The target is a DUF3347 domain-containing protein.

Target sequence: MKKIFLAVVLIAAAWINPSFAQSSQTPSLLTAYYDIKNALVNSDAATAALKATEFSKALTGIDTKSMTPSERTVFTGLQEKLALDAEHISDTKDIAHQRDHFADFSTNIFKLAKAVKLSSGSIYYDYCPMKKSYWLSDKAEIKNPYYGKQMLTCGAVKETLN

Starting minibinder sequence: DLEAFLKLLDSMKDPEKYKKAIKRLYQKYKAKGLADELAKKQIKDARAYAREIAKEHGYSKEWEEQQVEQFAKSFLETLEEVKKELQ

Modelled complex:
């Protein structure tokens, strides 16, 4: 009788891993976001627009049926805003216009990141008070996407998701 | 005064617009015989704005100086490019 009890515990522990399948879709989404951010750090409007198109494709490809009810509620509540922000970035080569939309885009991505596990690694929520705008990074090092090399280190880590 | 600085700061989000804004400022100051005062004025305004932000957010004096130094470097490098193109 005591040996059967141990076998049940091991089966329950193996059952806890279904979240890994869900994370494969969301890392693609966050990877595209970081590609946009890094293009803006380099003042590369063409790459920012291209990577925003990739974000839009990744966004429409997400299967919400694999989400928990609370995750789905947050995702569907943000999906239209994220799509609109990505479209505005992809539809222009005017880097100032892209950077203006990137601010709202970043705030909306962070709202999603708080409710849905987008990455197995840390997410740094950065803020530049001179631009009064946020962004996300996979590294603690500050590289400002709004000013690029003109004010590359303008900002600080405001919050970290682990 | 502060409005003019904030407009210059906003132009930094586009390197071409930033350079054009500095060119216009330089030509305006040069026409008044005040070319040597342009950088001093802009760095002073940048310091005043960074100090206001540091006070509002509880940032250190070191943070304030870092922002002023980054702005000054970018402005002076761009101003030198403008001066060379106009000679």
């Amino acid at each position: 009788m005591k040996k059967i009890f141990l076998a049940v515990v091991l089966i329950a522990a193996a059952w806890i891993n279904p979240s890994f399948a869900q994370s494969s879709q969301t890392p693609s989404l966050l990877t595209a976001y970081y590609d946009i951010k890094n293009a803006l750090v380099n003042s590369d409007a063409a790459t920012a627009a291209l990577k925003a198109t990739e974000f839009s494709k990744a966004l429409t490809g997400i299967d919400t049926k694999s989400m928990t009810p609370s995750e789905r509620t947050v995702f569907t509540g943000l999906q239209e805003k994220l799509a609109l922000d990505a479209e505005h970035i992809s539809d222009t080569k005017d880097i100032a216009h892209q950077r203006d939309h990137f601010a709202d885009f970043s705030t909306n991505i962070f709202k999603l990141a708080k409710a849905v596990k987008l990455s197995s690694g840390s997410i740094y929520y950065d803020y530049c008070p001179m631009k009064k705008s946020y962004w996300l990074s996979d590294k603690a090092e500050i590289k400002n996407p709004y000013y690029g090399k003109q004010m590359l280190t303008c900002g600080a880590v405001k919050e970290t998701l682990n | 005064d502060l409005e003019a600085f904030l407009k210059l700061l906003d132009s930094m989000k586009d390197p071409e617009k930033y350079k054009k804004a500095i060119k216009r400022l330089y030509q305006k100051y040069k026409a008044k015989g005040l070319a040597d005062e342009l950088a001093k004025k802009q760095i002073k305004d940048a310091r005043a704005y960074a100090r206001e932000i540091a006070k509002e957010h509880g940032y250190s004096k070191e943070w304030e100086e870092q922002q002023v130094e980054q702005f000054a470097k970018s402005f002076l490098e761009t101003l030198e490019e403008v001066k060379k193109e106009l000679q």

All structures and effects on binding described here come from a computational prediction, not from an experiment.

The first mutant, S74T, is predicted to be neutral. Serine in the binder's fourth helix lies against target Q150 and hydrogen-bonds to it. Threonine keeps a hydroxyl, bonds to the backbone of the same residue, and apparently serves equally well.

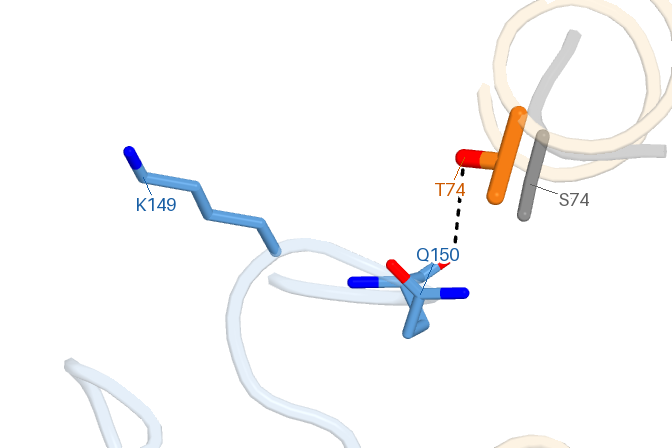
S74T beside target K149 and Q150, with the old side chain in gray, the new one in orange and target residues in blue. In every panel, a dashed line is a polar contact in that particular model; the discussion ignores those that don't recur across predictions.

Q66S, in the same helix, leaves the modelled interaction about as strong as before. The shorter serine gives up glutamine's hydrogen bond to target T153 and finds no lasting partner, which suggests that this bond is dispensable.

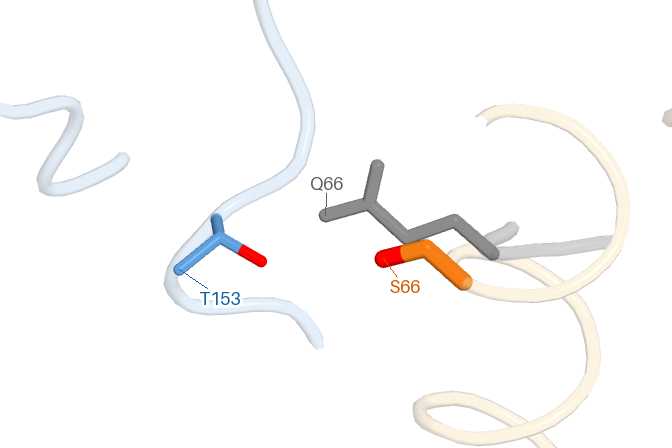
Q66S with target T153.

With A48E, the modelled interface is essentially unchanged. Neither alanine nor glutamate at this third-helix position makes sustained contact with the target, so the added charge probably has little to act on.

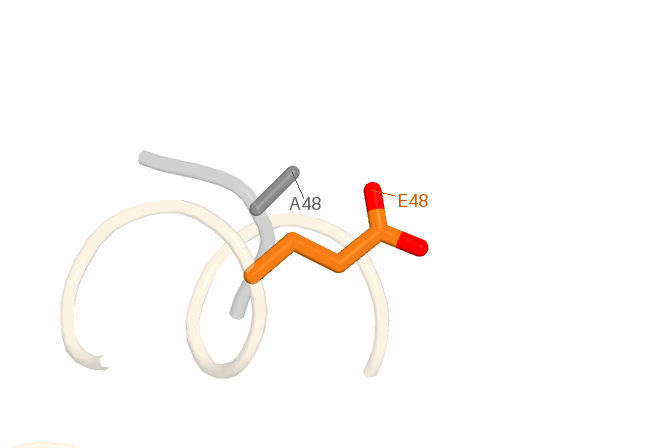
A48E, with no target residue near enough to draw.

The double mutant W63H/F71I is expected to hurt. In the fourth helix, tryptophan 63 rests on target P129, whereas the smaller histidine only grazes target G155. Isoleucine 71 meets target M151 more fully than phenylalanine did. Aromatic faces pair well with proline rings, so losing that pairing is a plausible cost, although this mutant alone cannot separate the edits.

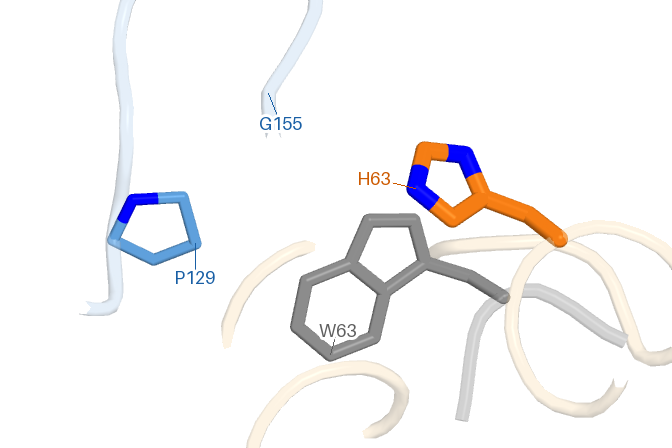
W63H with target P129 and G155.

D14H weakens the modelled interaction. Aspartate, in the loop after the binder's first helix, touches target I95 and sits near the like charge of target D94. Histidine removes that apparent repulsion and touches both I95 and A96 of the target, so the contacts do not explain the setback.

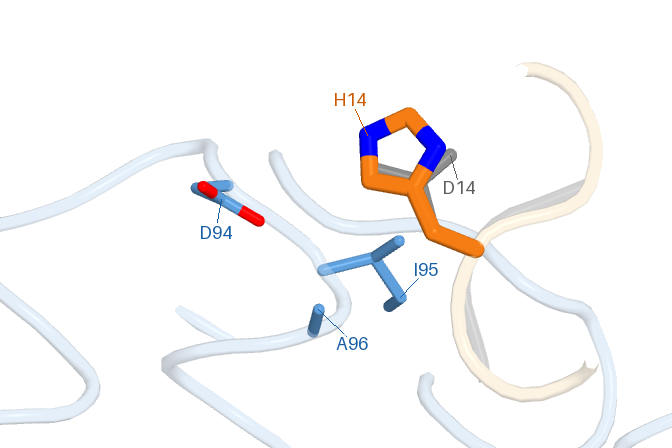
D14H with target D94, I95 and A96.

On its own, F71I is predicted to be neutral. Isoleucine again settles against target M151, while binder L9 loses touch with target Y147. This points to W63H as the likely liability in the earlier pair.

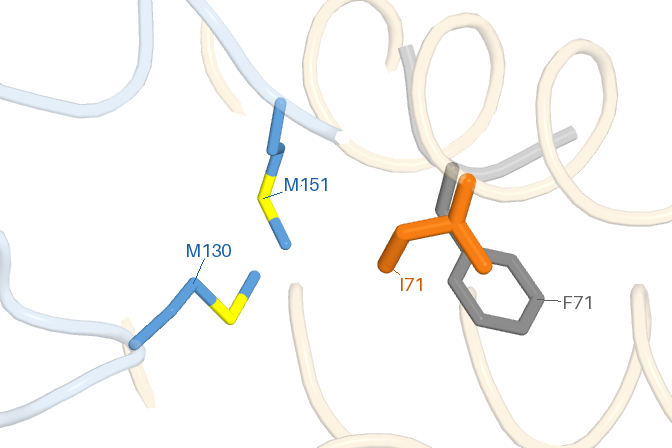
F71I with target M130 and M151.

The modelled interface improves with K13D, which becomes the running best. Lysine in the first helix touches target A96 and forms a salt bridge with target D100. Aspartate bridges to target K131 instead and keeps the backbone hydrogen bond to target R99, despite lying near the negative D100. Elsewhere, binder W63 gains a hydrogen bond to the backbone of target G155. A positive side chain may be poorly suited to a site bordered by the target's R99 and K131.

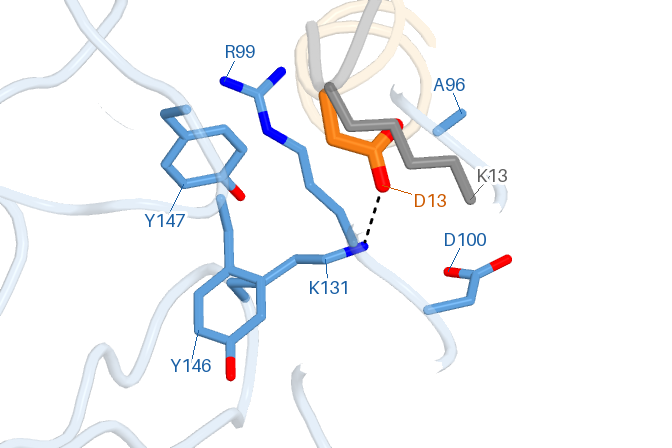
K13D among target A96, R99, D100, K131 and Y147.

Added to this design, A46M is expected to help and is also carried forward. Alanine in the third helix has no persistent target contact, but methionine reaches target M151, and binder Q67 and F71 now close against that residue too. The long, flexible side chain seems to complete a nonpolar cluster around the target methionine.

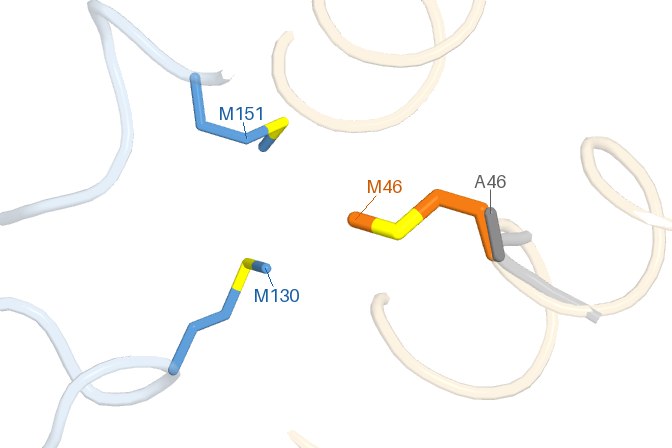
A46M with target M130 and M151.

Y18Q/W63L is predicted to be strongly deleterious. In the second helix, glutamine 18 exchanges tyrosine's packing against target Q150 for a hydrogen bond. Leucine 63 loses both the contact with target P129 and the bond to target G155, for which its side chain has no donor. The result fits a need for tryptophan here, though either edit could contribute.

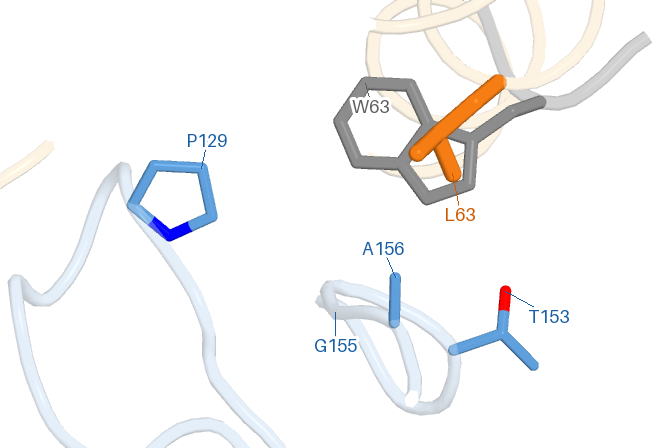
W63L with target P129, T153, G155 and A156.

With M12Y, the modelled interface deteriorates. Tyrosine at this first-helix position touches the same target residues as methionine: Y147, Q150 and M151. However, binder L9 separates from target M130, and binder Q67 from target M151. The rigid ring may disturb a fit that the pliable methionine accommodates.

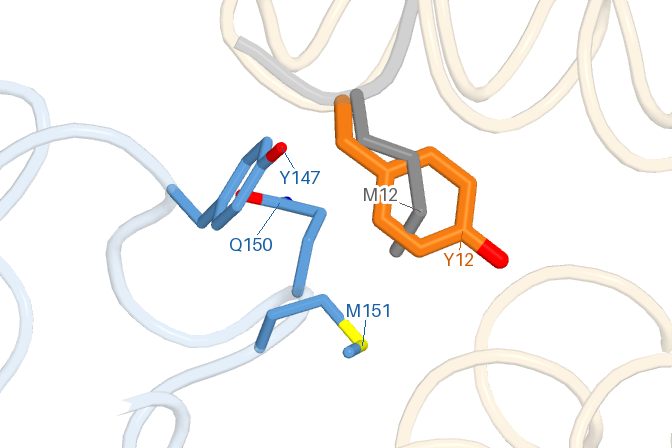
M12Y with target Y147, Q150 and M151.

The modelled interaction gets much weaker with Y59E/Q67Y. Tyrosine 59, in the loop before the binder's fourth helix, covers target P129 and A156, and glutamate abandons both. Binder glutamine 67 hydrogen-bonds to target T153 and to the backbone of T153 and C154; tyrosine in its place offers only packing, against target M130, M151 and C154. Lost nonpolar cover and lost hydrogen bonds are both plausible causes.

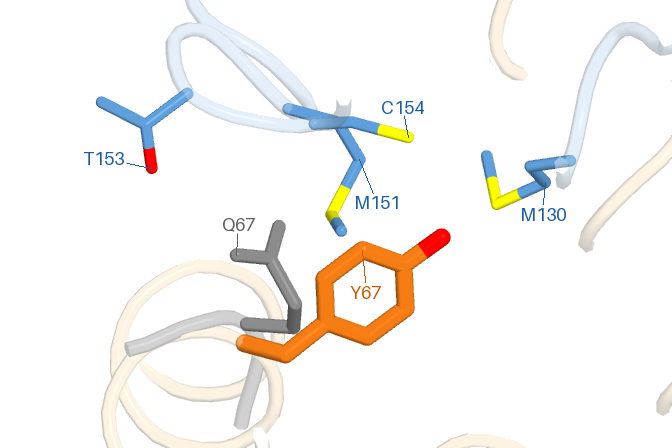
Q67Y with target M130, M151, T153 and C154.

Y59M makes little difference to the modelled interface, and the running best keeps its tyrosine. Methionine still spans target P129 and A156, suggesting that reach and nonpolar surface matter more here than a ring or hydroxyl.

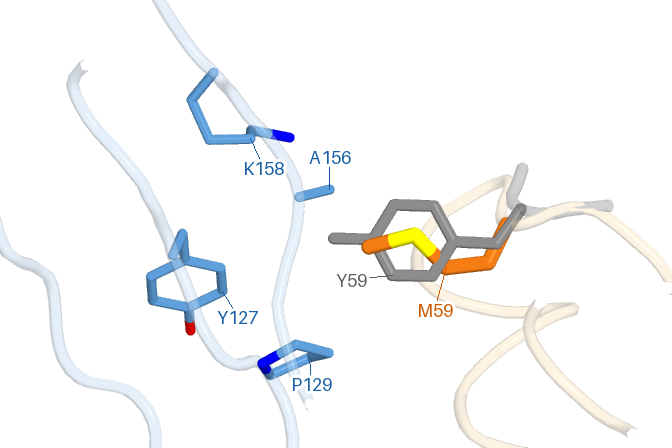
Y59M with target Y127, P129, A156 and K158.

D14N/M46Q is predicted to be deleterious. Asparagine 14 removes the charge near target D94 but only brushes that region. Glutamine 46, similar to methionine in length but polar, retains just a faint contact with target M130 and M151. A loosened nonpolar cluster would account for the result, but the edit at position 14 may share the blame.

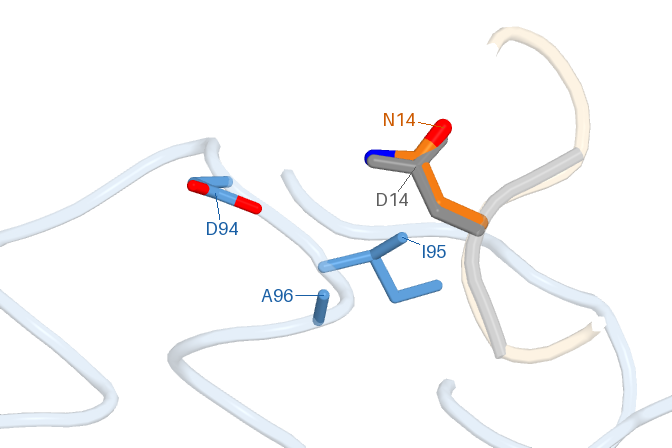
D14N with target D94, I95 and A96.

The pair Y49F/Q66N is expected to hurt. Without its hydroxyl, the ring at binder position 49 in the third helix scarcely meets target M130, and the shortened amide at 66 scarcely meets target T153. Binder Q67 also loses hydrogen bonds to target T153 and C154. Since serine was tolerated at 66, suspicion falls on Y49F, although that comparison comes from an earlier design.

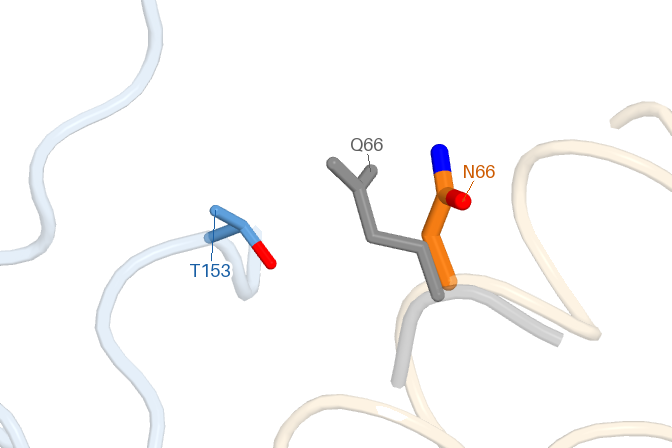
Q66N with target T153.

With Y59I alone, the modelled interface deteriorates sharply. Isoleucine loses target A156 and keeps only a glancing contact with target P129. Binder L9 also leaves target M130, and binder Q67 loses a bond to target T153. Set beside the tolerated methionine, this suggests that hydrophobicity is insufficient: a short, β-branched side chain probably cannot span the patch.

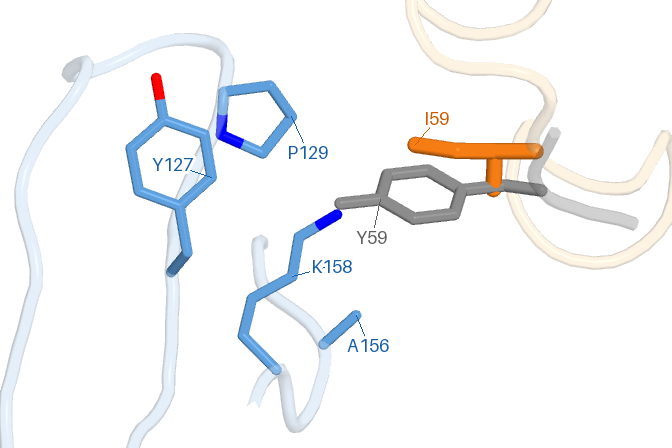
Y59I with target Y127, P129, A156 and K158.

D13W/Q67L makes the modelled interaction far weaker. Tryptophan 13 spreads over target A96, R99, D100, K131 and Y147 but forfeits the salt bridge. Leucine 67 lies against target M151 and C154 without any of glutamine's hydrogen bonds. Both mutants that replace binder Q67 fare badly, which implicates its amide, although neither isolates it.

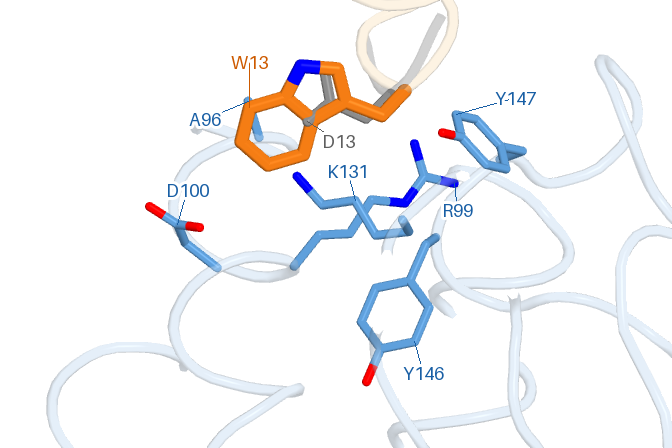
D13W among target A96, R99, D100, K131 and Y147.

D13Q is predicted to be neutral and is not retained. Glutamine replaces the salt bridge to target K131 with a hydrogen bond and packing, while the backbone bond to target R99 persists. A negative charge thus appears unnecessary, and the earlier gain may have owed more to removing lysine.

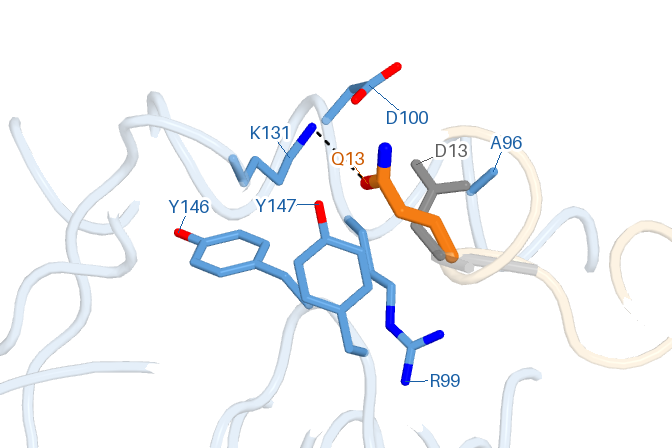
D13Q among target A96, R99, D100, K131 and Y147.

L9I/D13I is predicted to be beneficial and becomes the running best. Isoleucine 9 contacts target M130, as leucine did. Isoleucine 13 gives up the salt bridge, removes the like charge near target D100, and nestles against target A96, R99 and K131 with the backbone bond intact. Binder D14 also regains target I95. Arginine and lysine have hydrocarbon stems, which may let this charged site welcome a nonpolar partner, but the credit cannot be divided between the edits.

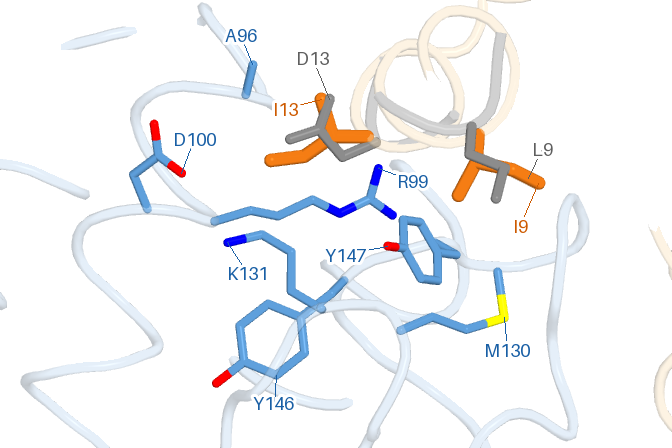
L9I and D13I with target A96, R99, D100, M130, K131 and Y147.

This last design is the best overall. It carries L9I/K13I/A46M relative to the start, and its confidently modelled interface is predicted to be far better.

Final sequence: DLEAFLKLIDSMIDPEKYKKAIKRLYQKYKAKGLADELAKKQIKDMRAYAREIAKEHGYSKEWEEQQVEQFAKSFLETLEEVKKELQ

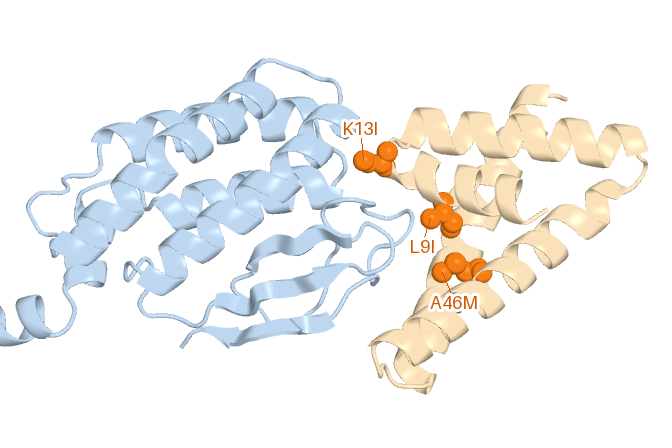
The final complex, with the target in pale blue, the binder in pale orange and side chains that differ from the start as orange spheres.

For this target, the predictions favor nonpolar cover over its loop residues P129, M130 and M151. On the binder, that means methionines at 12 and 46, an aliphatic residue at 9, a far-reaching tyrosine or methionine at 59, and probably tyrosine at 49 and tryptophan at 63. They also appear to favor hydrogen bonds from binder Q67 and W63 to the target stretch from T153 to G155. At binder position 13, aspartate or glutamine serves, and isoleucine does best when paired with I9, while the backbone holds target R99. Binder D14 and Y18 are best left in place, whereas 48, 66 and 74 show some tolerance. The predictions argue against lysine at 13, tyrosine at 12, histidine at 14 and isoleucine at 59 and, less certainly, against a polar residue at 46, a smaller one at 63, or trading the amide at 67 for packing alone.